Fitting a minibinder to the core-binding domain of XerC

How does a small protein settle onto a surface that is both greasy and charged? That is the problem posed by the core-binding domain of tyrosine recombinase XerC from Bradyrhizobium diazoefficiens, where a mostly helical site mixes leucines, methionines and phenylalanines with arginines. Nonpolar groups benefit from leaving water, while charges pay for it unless they find a partner.

Target sequence: PSIAQEMTRWLSHLGAERRLSPKTLEAYGRDLRQCLDFLCNHWGERVTLKRFAALEATDVRAFMAMRRADDIAGRSLMRALAGLRSFGRFLE

Starting binder, 68 residues: SRSPSWRGMRRRINEELAKVMASTPDVDVEFFHEPAYRRAARVVKRAQRDGSMSEAEIAEAAAELLDQ

Structure prediction before any mutation:
Amino acid sequence: PSIAQEMTRWLSHLGAERRLSPKTLEAYGRDLRQCLDFLCNHWGERVTLKRFAALEATDVRAFMAMRRADDIAGRSLMRALAGLRSFGRFLE
Amino acid sequence: SRSPSWRGMRRRINEELAKVMASTPDVDVEFFHEPAYRRAARVVKRAQRDGSMSEAEIAEAAAELLDQ
Repeated sequence: PSIAQEMTRWLSHLGAERRLSPKTLEAYGRDLRQCLDFLCNHWGERVTLKRFAALEATDVRAFMAMRRADDIAGRSLMRALAGLRSFGRFLE
Repeated sequence: SRSPSWRGMRRRINEELAKVMASTPDVDVEFFHEPAYRRAARVVKRAQRDGSMSEAEIAEAAAELLDQ
């Protein structure tokens, strides 16, 4: 399955199993889409599940640097990283 | 459906998240709804209050809890 399909499954899982509100799910989805868009530009290639599994600490730090440069509040950064962790755990 | 090294990737994410948590004053325990996040946030918040642990030590503790 594509990473986009896994995103949909992840949000569905959080809504059904963890009973997160629609507003919270919308925020988590937006954060992850922004992260994946960043990674696509950062790597210069499509973000496949295989490529995403090879995510390194330097990639995460680069995402954080980009978010800070866009004058995004620190709480928004922490939510984005927590969401990224949740998605990663969902993928196994 | 092969199982890539998701655990390794997740651990790397946990380490970076833990560093952000440790450097964030008055971290909000309810900001994210996962039990592992909440446990880590509570420990970070308590350790920041106590002042007995360095930021690096707090980050290490938080990363360990996020890995659970």

All structures and binding outcomes here are computed, and none is measured in an experiment. Each mutant is compared with the parent sequence, meaning the best design so far, and only an improvement is carried forward.

Q: What is the predicted verdict on p.Asn14Asp?

A: Neutral. Asn14, in the binder's first helix, hydrogen-bonds to target Arg85, and the similarly sized aspartate forms a salt bridge with the same residue. The added attraction may be offset by the cost of drawing a charge out of water.

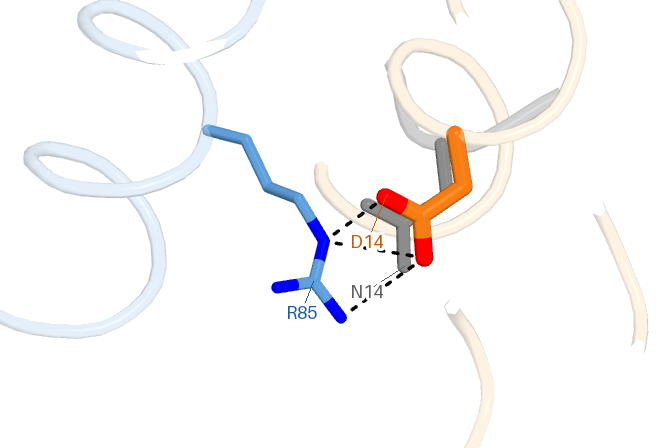
The p.Asn14Asp site, with the old side chain gray, the new one orange and target Arg85 blue. Each close-up shows one of several predicted models, with close polar atoms joined by dashes; a bond that most other predictions lack is treated as absent in the text.

Q: Does p.Arg10Val + p.Met21Glu leave predicted binding unchanged?

A: No, it goes down sharply. In the parent's first helix, Arg10 lies against target Arg89 and near the like charge of Arg85, while binder Met21 touches target Met78. The mutant cannot be placed reliably on the target. A charge beside that nonpolar methionine is a plausible cause, but the pair does not separate the two mutations.

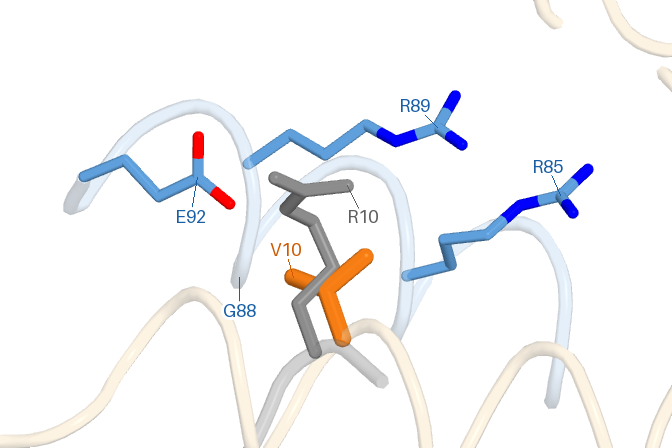
The p.Arg10Val site with target Arg85, Gly88, Arg89 and Glu92.

Q: True or false: p.Ile13Tyr + p.Asn14Lys would cost the binder some predicted binding.

A: True, much is lost. Binder Ile13 nestles against target Leu55, Leu84 and Arg85, and binder Asn14 hydrogen-bonds to that arginine. No dependable bound arrangement emerges for the mutant. Tyrosine may be too bulky, lysine may repel the arginine, or both.

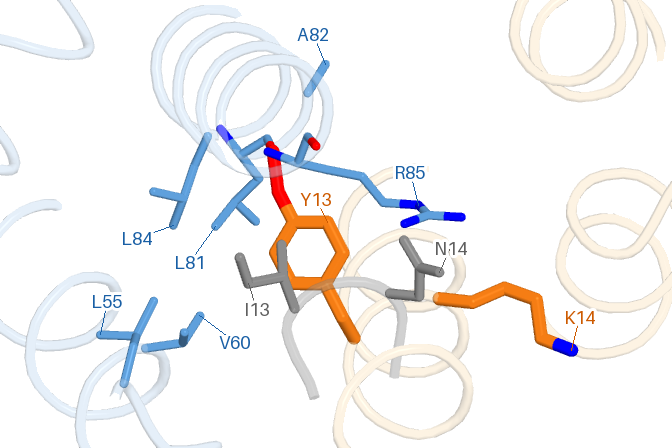
The p.Ile13Tyr + p.Asn14Lys sites among target residues including Leu55, Leu84 and Arg85.

Q: Up, down or flat: where does p.Leu17Lys take modelled binding?

A: Far down. Leu17, on the binder's first helix, rests on target Leu81, Ala82 and Arg85. The mutant's position is too uncertain to read contacts from, but lysine would presumably push a positive charge into a nonpolar patch bordered by another positive charge.

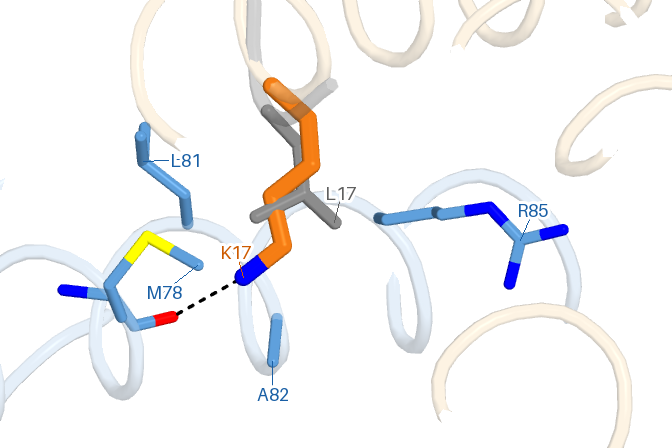
The p.Leu17Lys site with target Met78, Leu81, Ala82 and Arg85.

Q: Does computed binding rise after p.His33Ile?

A: No, it stays flat. His33, in the binder's loop, touches target Leu20 and makes a backbone hydrogen bond to target Arg18. Isoleucine keeps the leucine contact while the bond disappears, suggesting that this bond is dispensable.

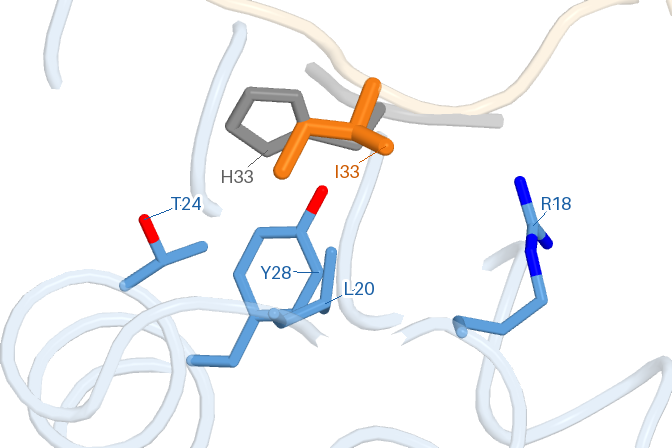
The p.His33Ile site with target Arg18, Leu20, Thr24 and Tyr28.

Q: Is p.Met9Phe expected to increase the binder's affinity?

A: Yes, a large increase is expected. Met9, in the binder's first helix, sits among target Phe52, Ala53, Leu55 and Gly88. Phenylalanine keeps these neighbors and also reaches target Leu84, so its broad, rigid ring probably fills the hydrophobic hollow better. Nearby contacts shift too: binder Arg12 gains a hydrogen bond to the backbone of target Ala53, and binder Ile13 trades target Leu55 for Val60. This mutant becomes the parent sequence.

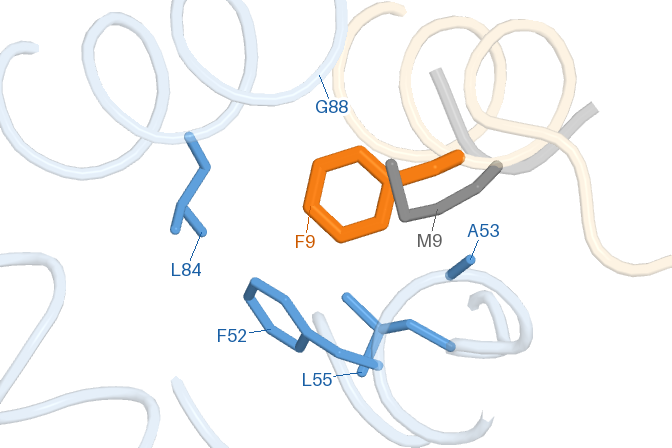
The p.Met9Phe site with target Phe52, Ala53, Leu55, Leu84 and Gly88.

Q: What verdict does the prediction give on p.Tyr37Glu?

A: Beneficial. Tyr37, in the binder's second helix, leans on target Met78. Glutamate instead lies against target Arg85 and forms a salt bridge with it, while binder Glu34 gives up its own bridge to that arginine. Position 37 may be the better place from which to offer the negative charge. Glu37 joins Phe9 in the parent sequence.

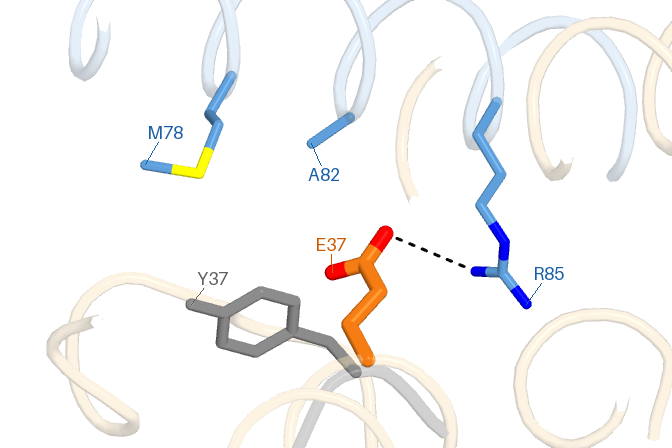
The p.Tyr37Glu site with target Met78, Ala82 and Arg85.

Q: Does p.His33Asp + p.Glu37Gln leave modelled binding unchanged?

A: No, it goes down. Binder Asp33 still touches target Leu20 but loses histidine's contact with Thr24. The uncharged binder Gln37 only grazes target Ala82 and Arg85. Binder Glu34 resumes its bridge to that arginine, apparently without making up the difference. Either mutation could contribute to the decline.

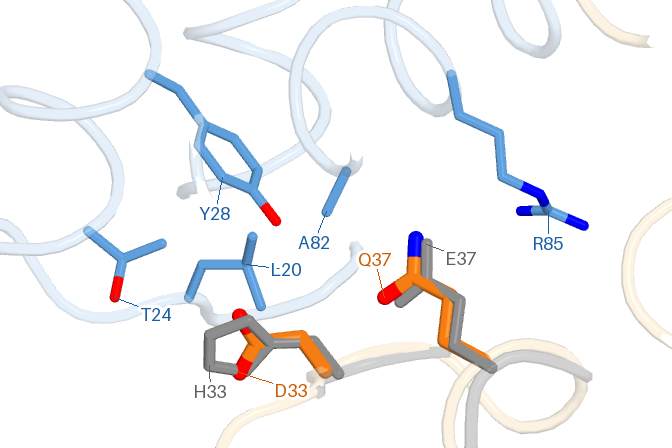
The p.His33Asp + p.Glu37Gln sites with target Leu20, Thr24, Tyr28, Ala82 and Arg85.

Q: True or false: p.Asn14Met is predicted to weaken binding.

A: True. Binder Asn14 hydrogen-bonds to target Arg85, whereas methionine finds no lasting partner, and binder Glu37 also sits less snugly against that arginine. Since aspartate is tolerated here, the position seems to suit a short side chain with an oxygen to offer.

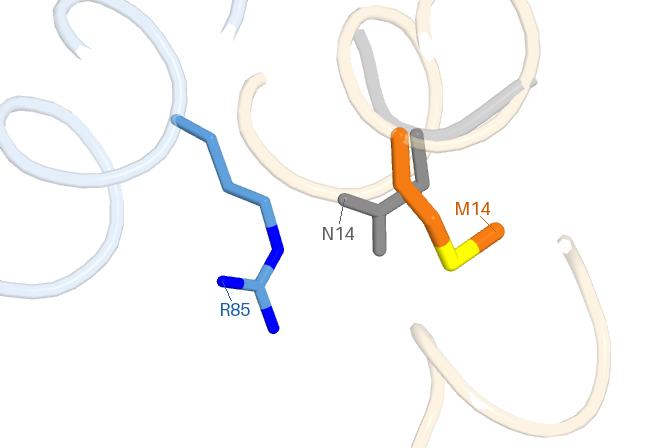
The p.Asn14Met site with target Arg85.

Q: Up, down or flat: how does p.Glu34Asp affect predicted binding?

A: Flat. In this parent, Glu34 of the binder's loop forms a salt bridge with target Arg89. The shorter aspartate pairs with both target Arg85 and Arg89, while binder Thr24 slips away from target Met78. Either acid appears to serve, and an extra salt bridge need not improve a design.

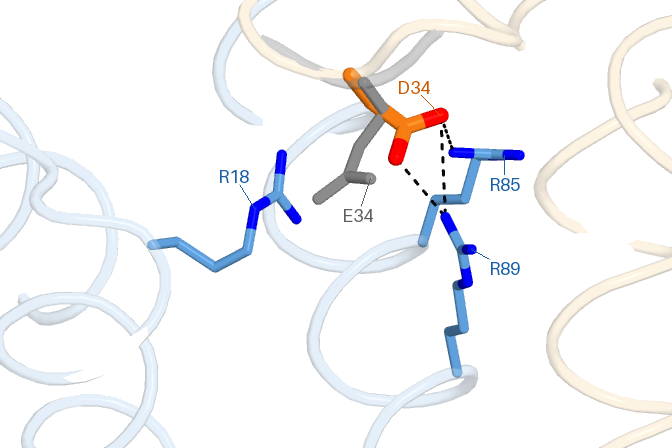
The p.Glu34Asp site with target Arg18, Arg85 and Arg89.

Q: Does modelled binding rise after p.Glu37Gln alone?

A: No, it falls. Glutamine still lies against target Arg85 and adds a hydrogen bond to the backbone of target Ala82, but it cannot form the salt bridge. Binder Glu34 again picks up the arginine without rescuing the result. Because glutamine has nearly the shape of glutamate, the comparison points to charge as what matters at position 37.

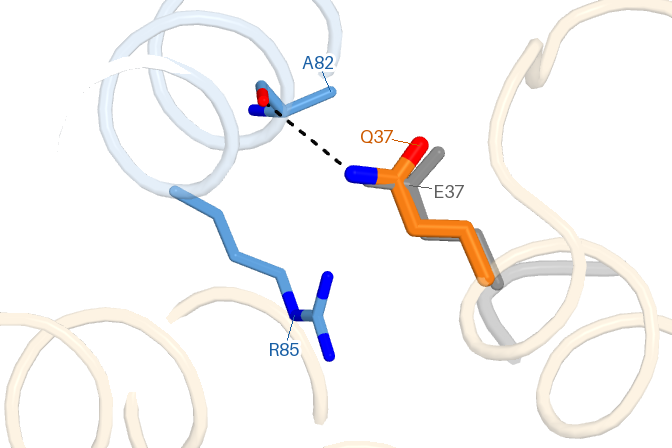
The p.Glu37Gln site with target Ala82 and Arg85.

Q: Is p.Trp6Pro expected to increase affinity for the target?

A: No, a large decrease is expected. Trp6, early in the binder's first helix, spreads across target Leu49, Phe52, Ala53, Phe87, Leu91 and Glu92. Proline reaches only the glutamate. Uncovering so much nonpolar surface likely explains the loss, and proline, lacking a backbone NH, may also disturb the helix.

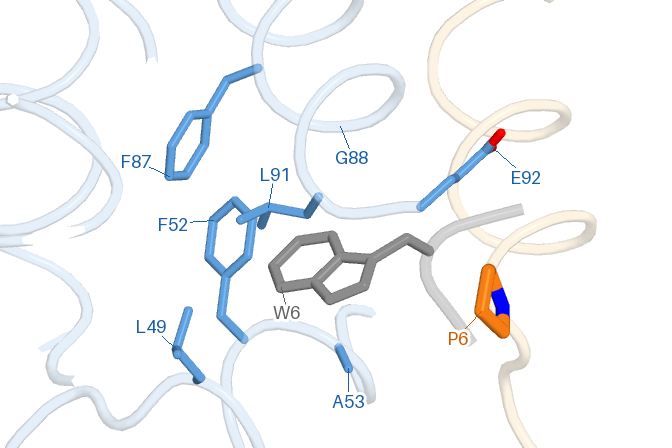
The p.Trp6Pro site among target residues including Leu49, Phe52, Phe87, Leu91 and Glu92.

Q: What is the computed verdict on p.Pro4Ser?

A: Neutral. Pro4, near the start of the binder's first helix, touches target Ala53, and serine makes no consistent contact. This small patch at the edge of the interface seems to contribute little.

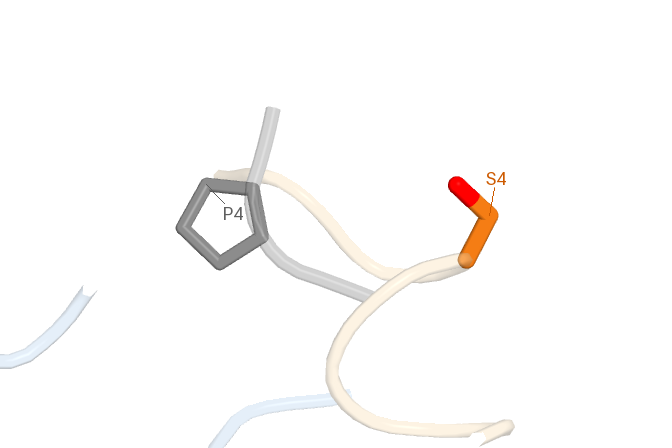
The p.Pro4Ser site, with the old binder laid onto the new pose.

Q: Does p.Phe9Val + p.Glu34Gln leave predicted binding as it is?

A: No, it drops steeply. Binder Val9 keeps target Ala53 and Leu55 but falls short of Phe52, Leu84 and Gly88. Binder Gln34 loses the salt bridge to target Arg89 and merely brushes it and Arg85. An underfilled hollow would fit phenylalanine's advantage over methionine, although the lost charge may share the blame.

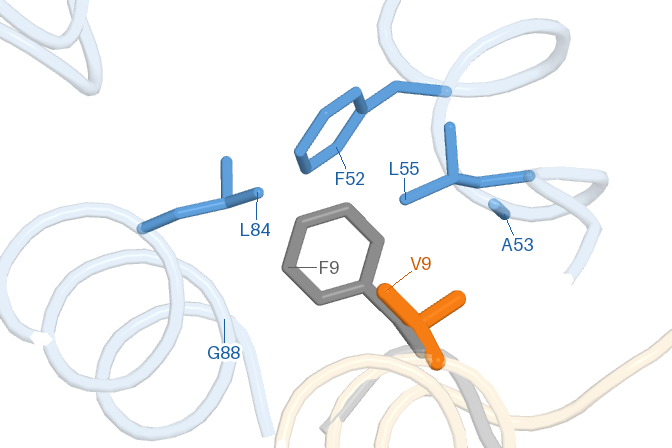
The p.Phe9Val site with target Phe52, Ala53, Leu55, Leu84 and Gly88.

Q: True or false: p.His33Asp + p.Glu37Phe would cost some modelled binding.

A: True, binding is predicted to weaken. Where binder His33 rests on target Leu20 and Thr24, aspartate only skims Arg18 and Leu20. Binder Phe37 touches target Ala82 but offers Arg85 no opposite charge. This agrees with a preference for an acid at position 37, though the share of each mutation is unknown.

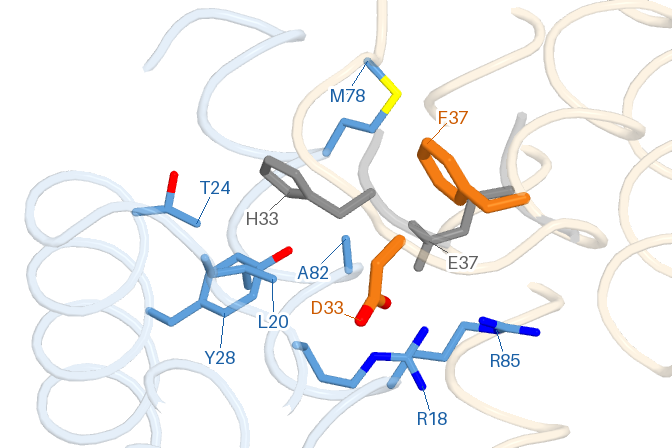
The p.His33Asp + p.Glu37Phe sites among target residues including Arg18, Leu20, Thr24, Ala82 and Arg85.

Q: Up, down or flat: how does p.Arg10Val + p.Phe31Leu affect computed binding?

A: Up. Binder Arg10 has a salt bridge to target Glu92 but sits close to the positive charges of target Arg85 and Arg89. Valine gives up the bridge and settles against target Gly88 and Arg89. In the loop, binder Leu31 keeps phenylalanine's contacts with target Arg75, Met78 and Arg79, and binder Asp28 gains a salt bridge to Arg75. Relief of repulsion is a reasonable guess, but neither mutation is tested alone. Both are kept. The result also casts suspicion on the glutamate in p.Arg10Val + p.Met21Glu, although that mutant has a different parent.

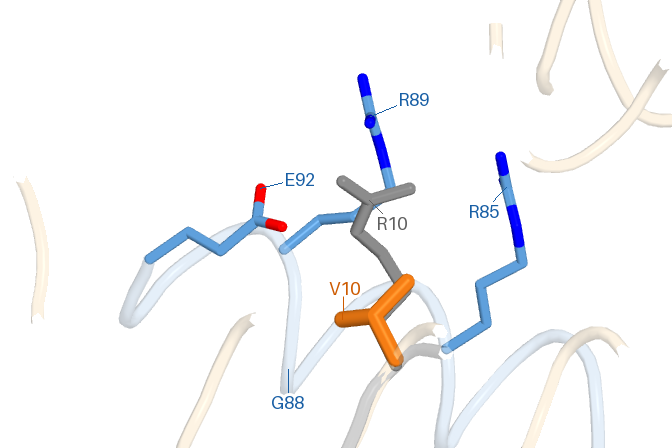
The p.Arg10Val site beside target Arg85, Gly88, Arg89 and Glu92.

The best design overall carries p.Met9Phe + p.Arg10Val + p.Phe31Leu + p.Tyr37Glu. It is predicted to bind far better than the starting binder, and its interface is modelled with confidence.

Final sequence: SRSPSWRGFVRRINEELAKVMASTPDVDVELFHEPAERRAARVVKRAQRDGSMSEAEIAEAAAELLDQ

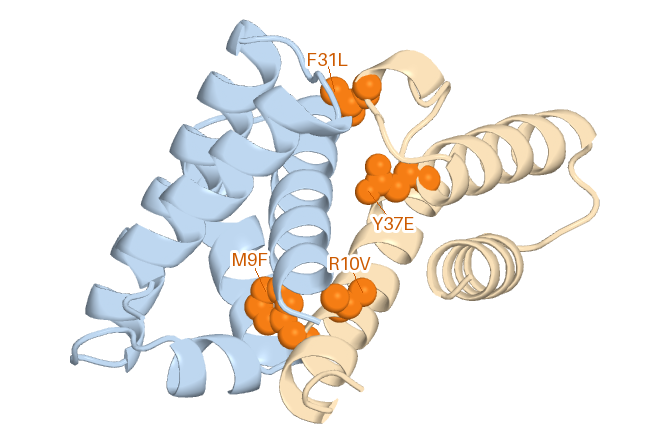
The whole final complex, with the target pale blue, the binder pale orange and the side chains that differ from the start as orange spheres.

What, then, does this target want from a binder? The predictions favor a first helix with a well-fitted nonpolar face: large aromatic rings at binder positions 6 and 9 around target Phe52, leucine at 17 against target Leu81 and, on the weaker evidence of paired mutations, isoleucine at 13 and methionine at 21. Beside that face, they favor meeting target Arg85 with glutamate at binder position 37 and asparagine or aspartate at 14. Valine at 10 and leucine at 31 are favored as a pair, while serine at 4, isoleucine at 33 and aspartate at 34 are tolerated.

The predictions argue against proline at binder position 6, methionine at 14, lysine at 17 and an uncharged residue at 37, and probably also against a small side chain at 9 or an acid at 21. They favor covering the target's greasy patches with nonpolar side chains of the right size and placing negative charge where an arginine can meet it.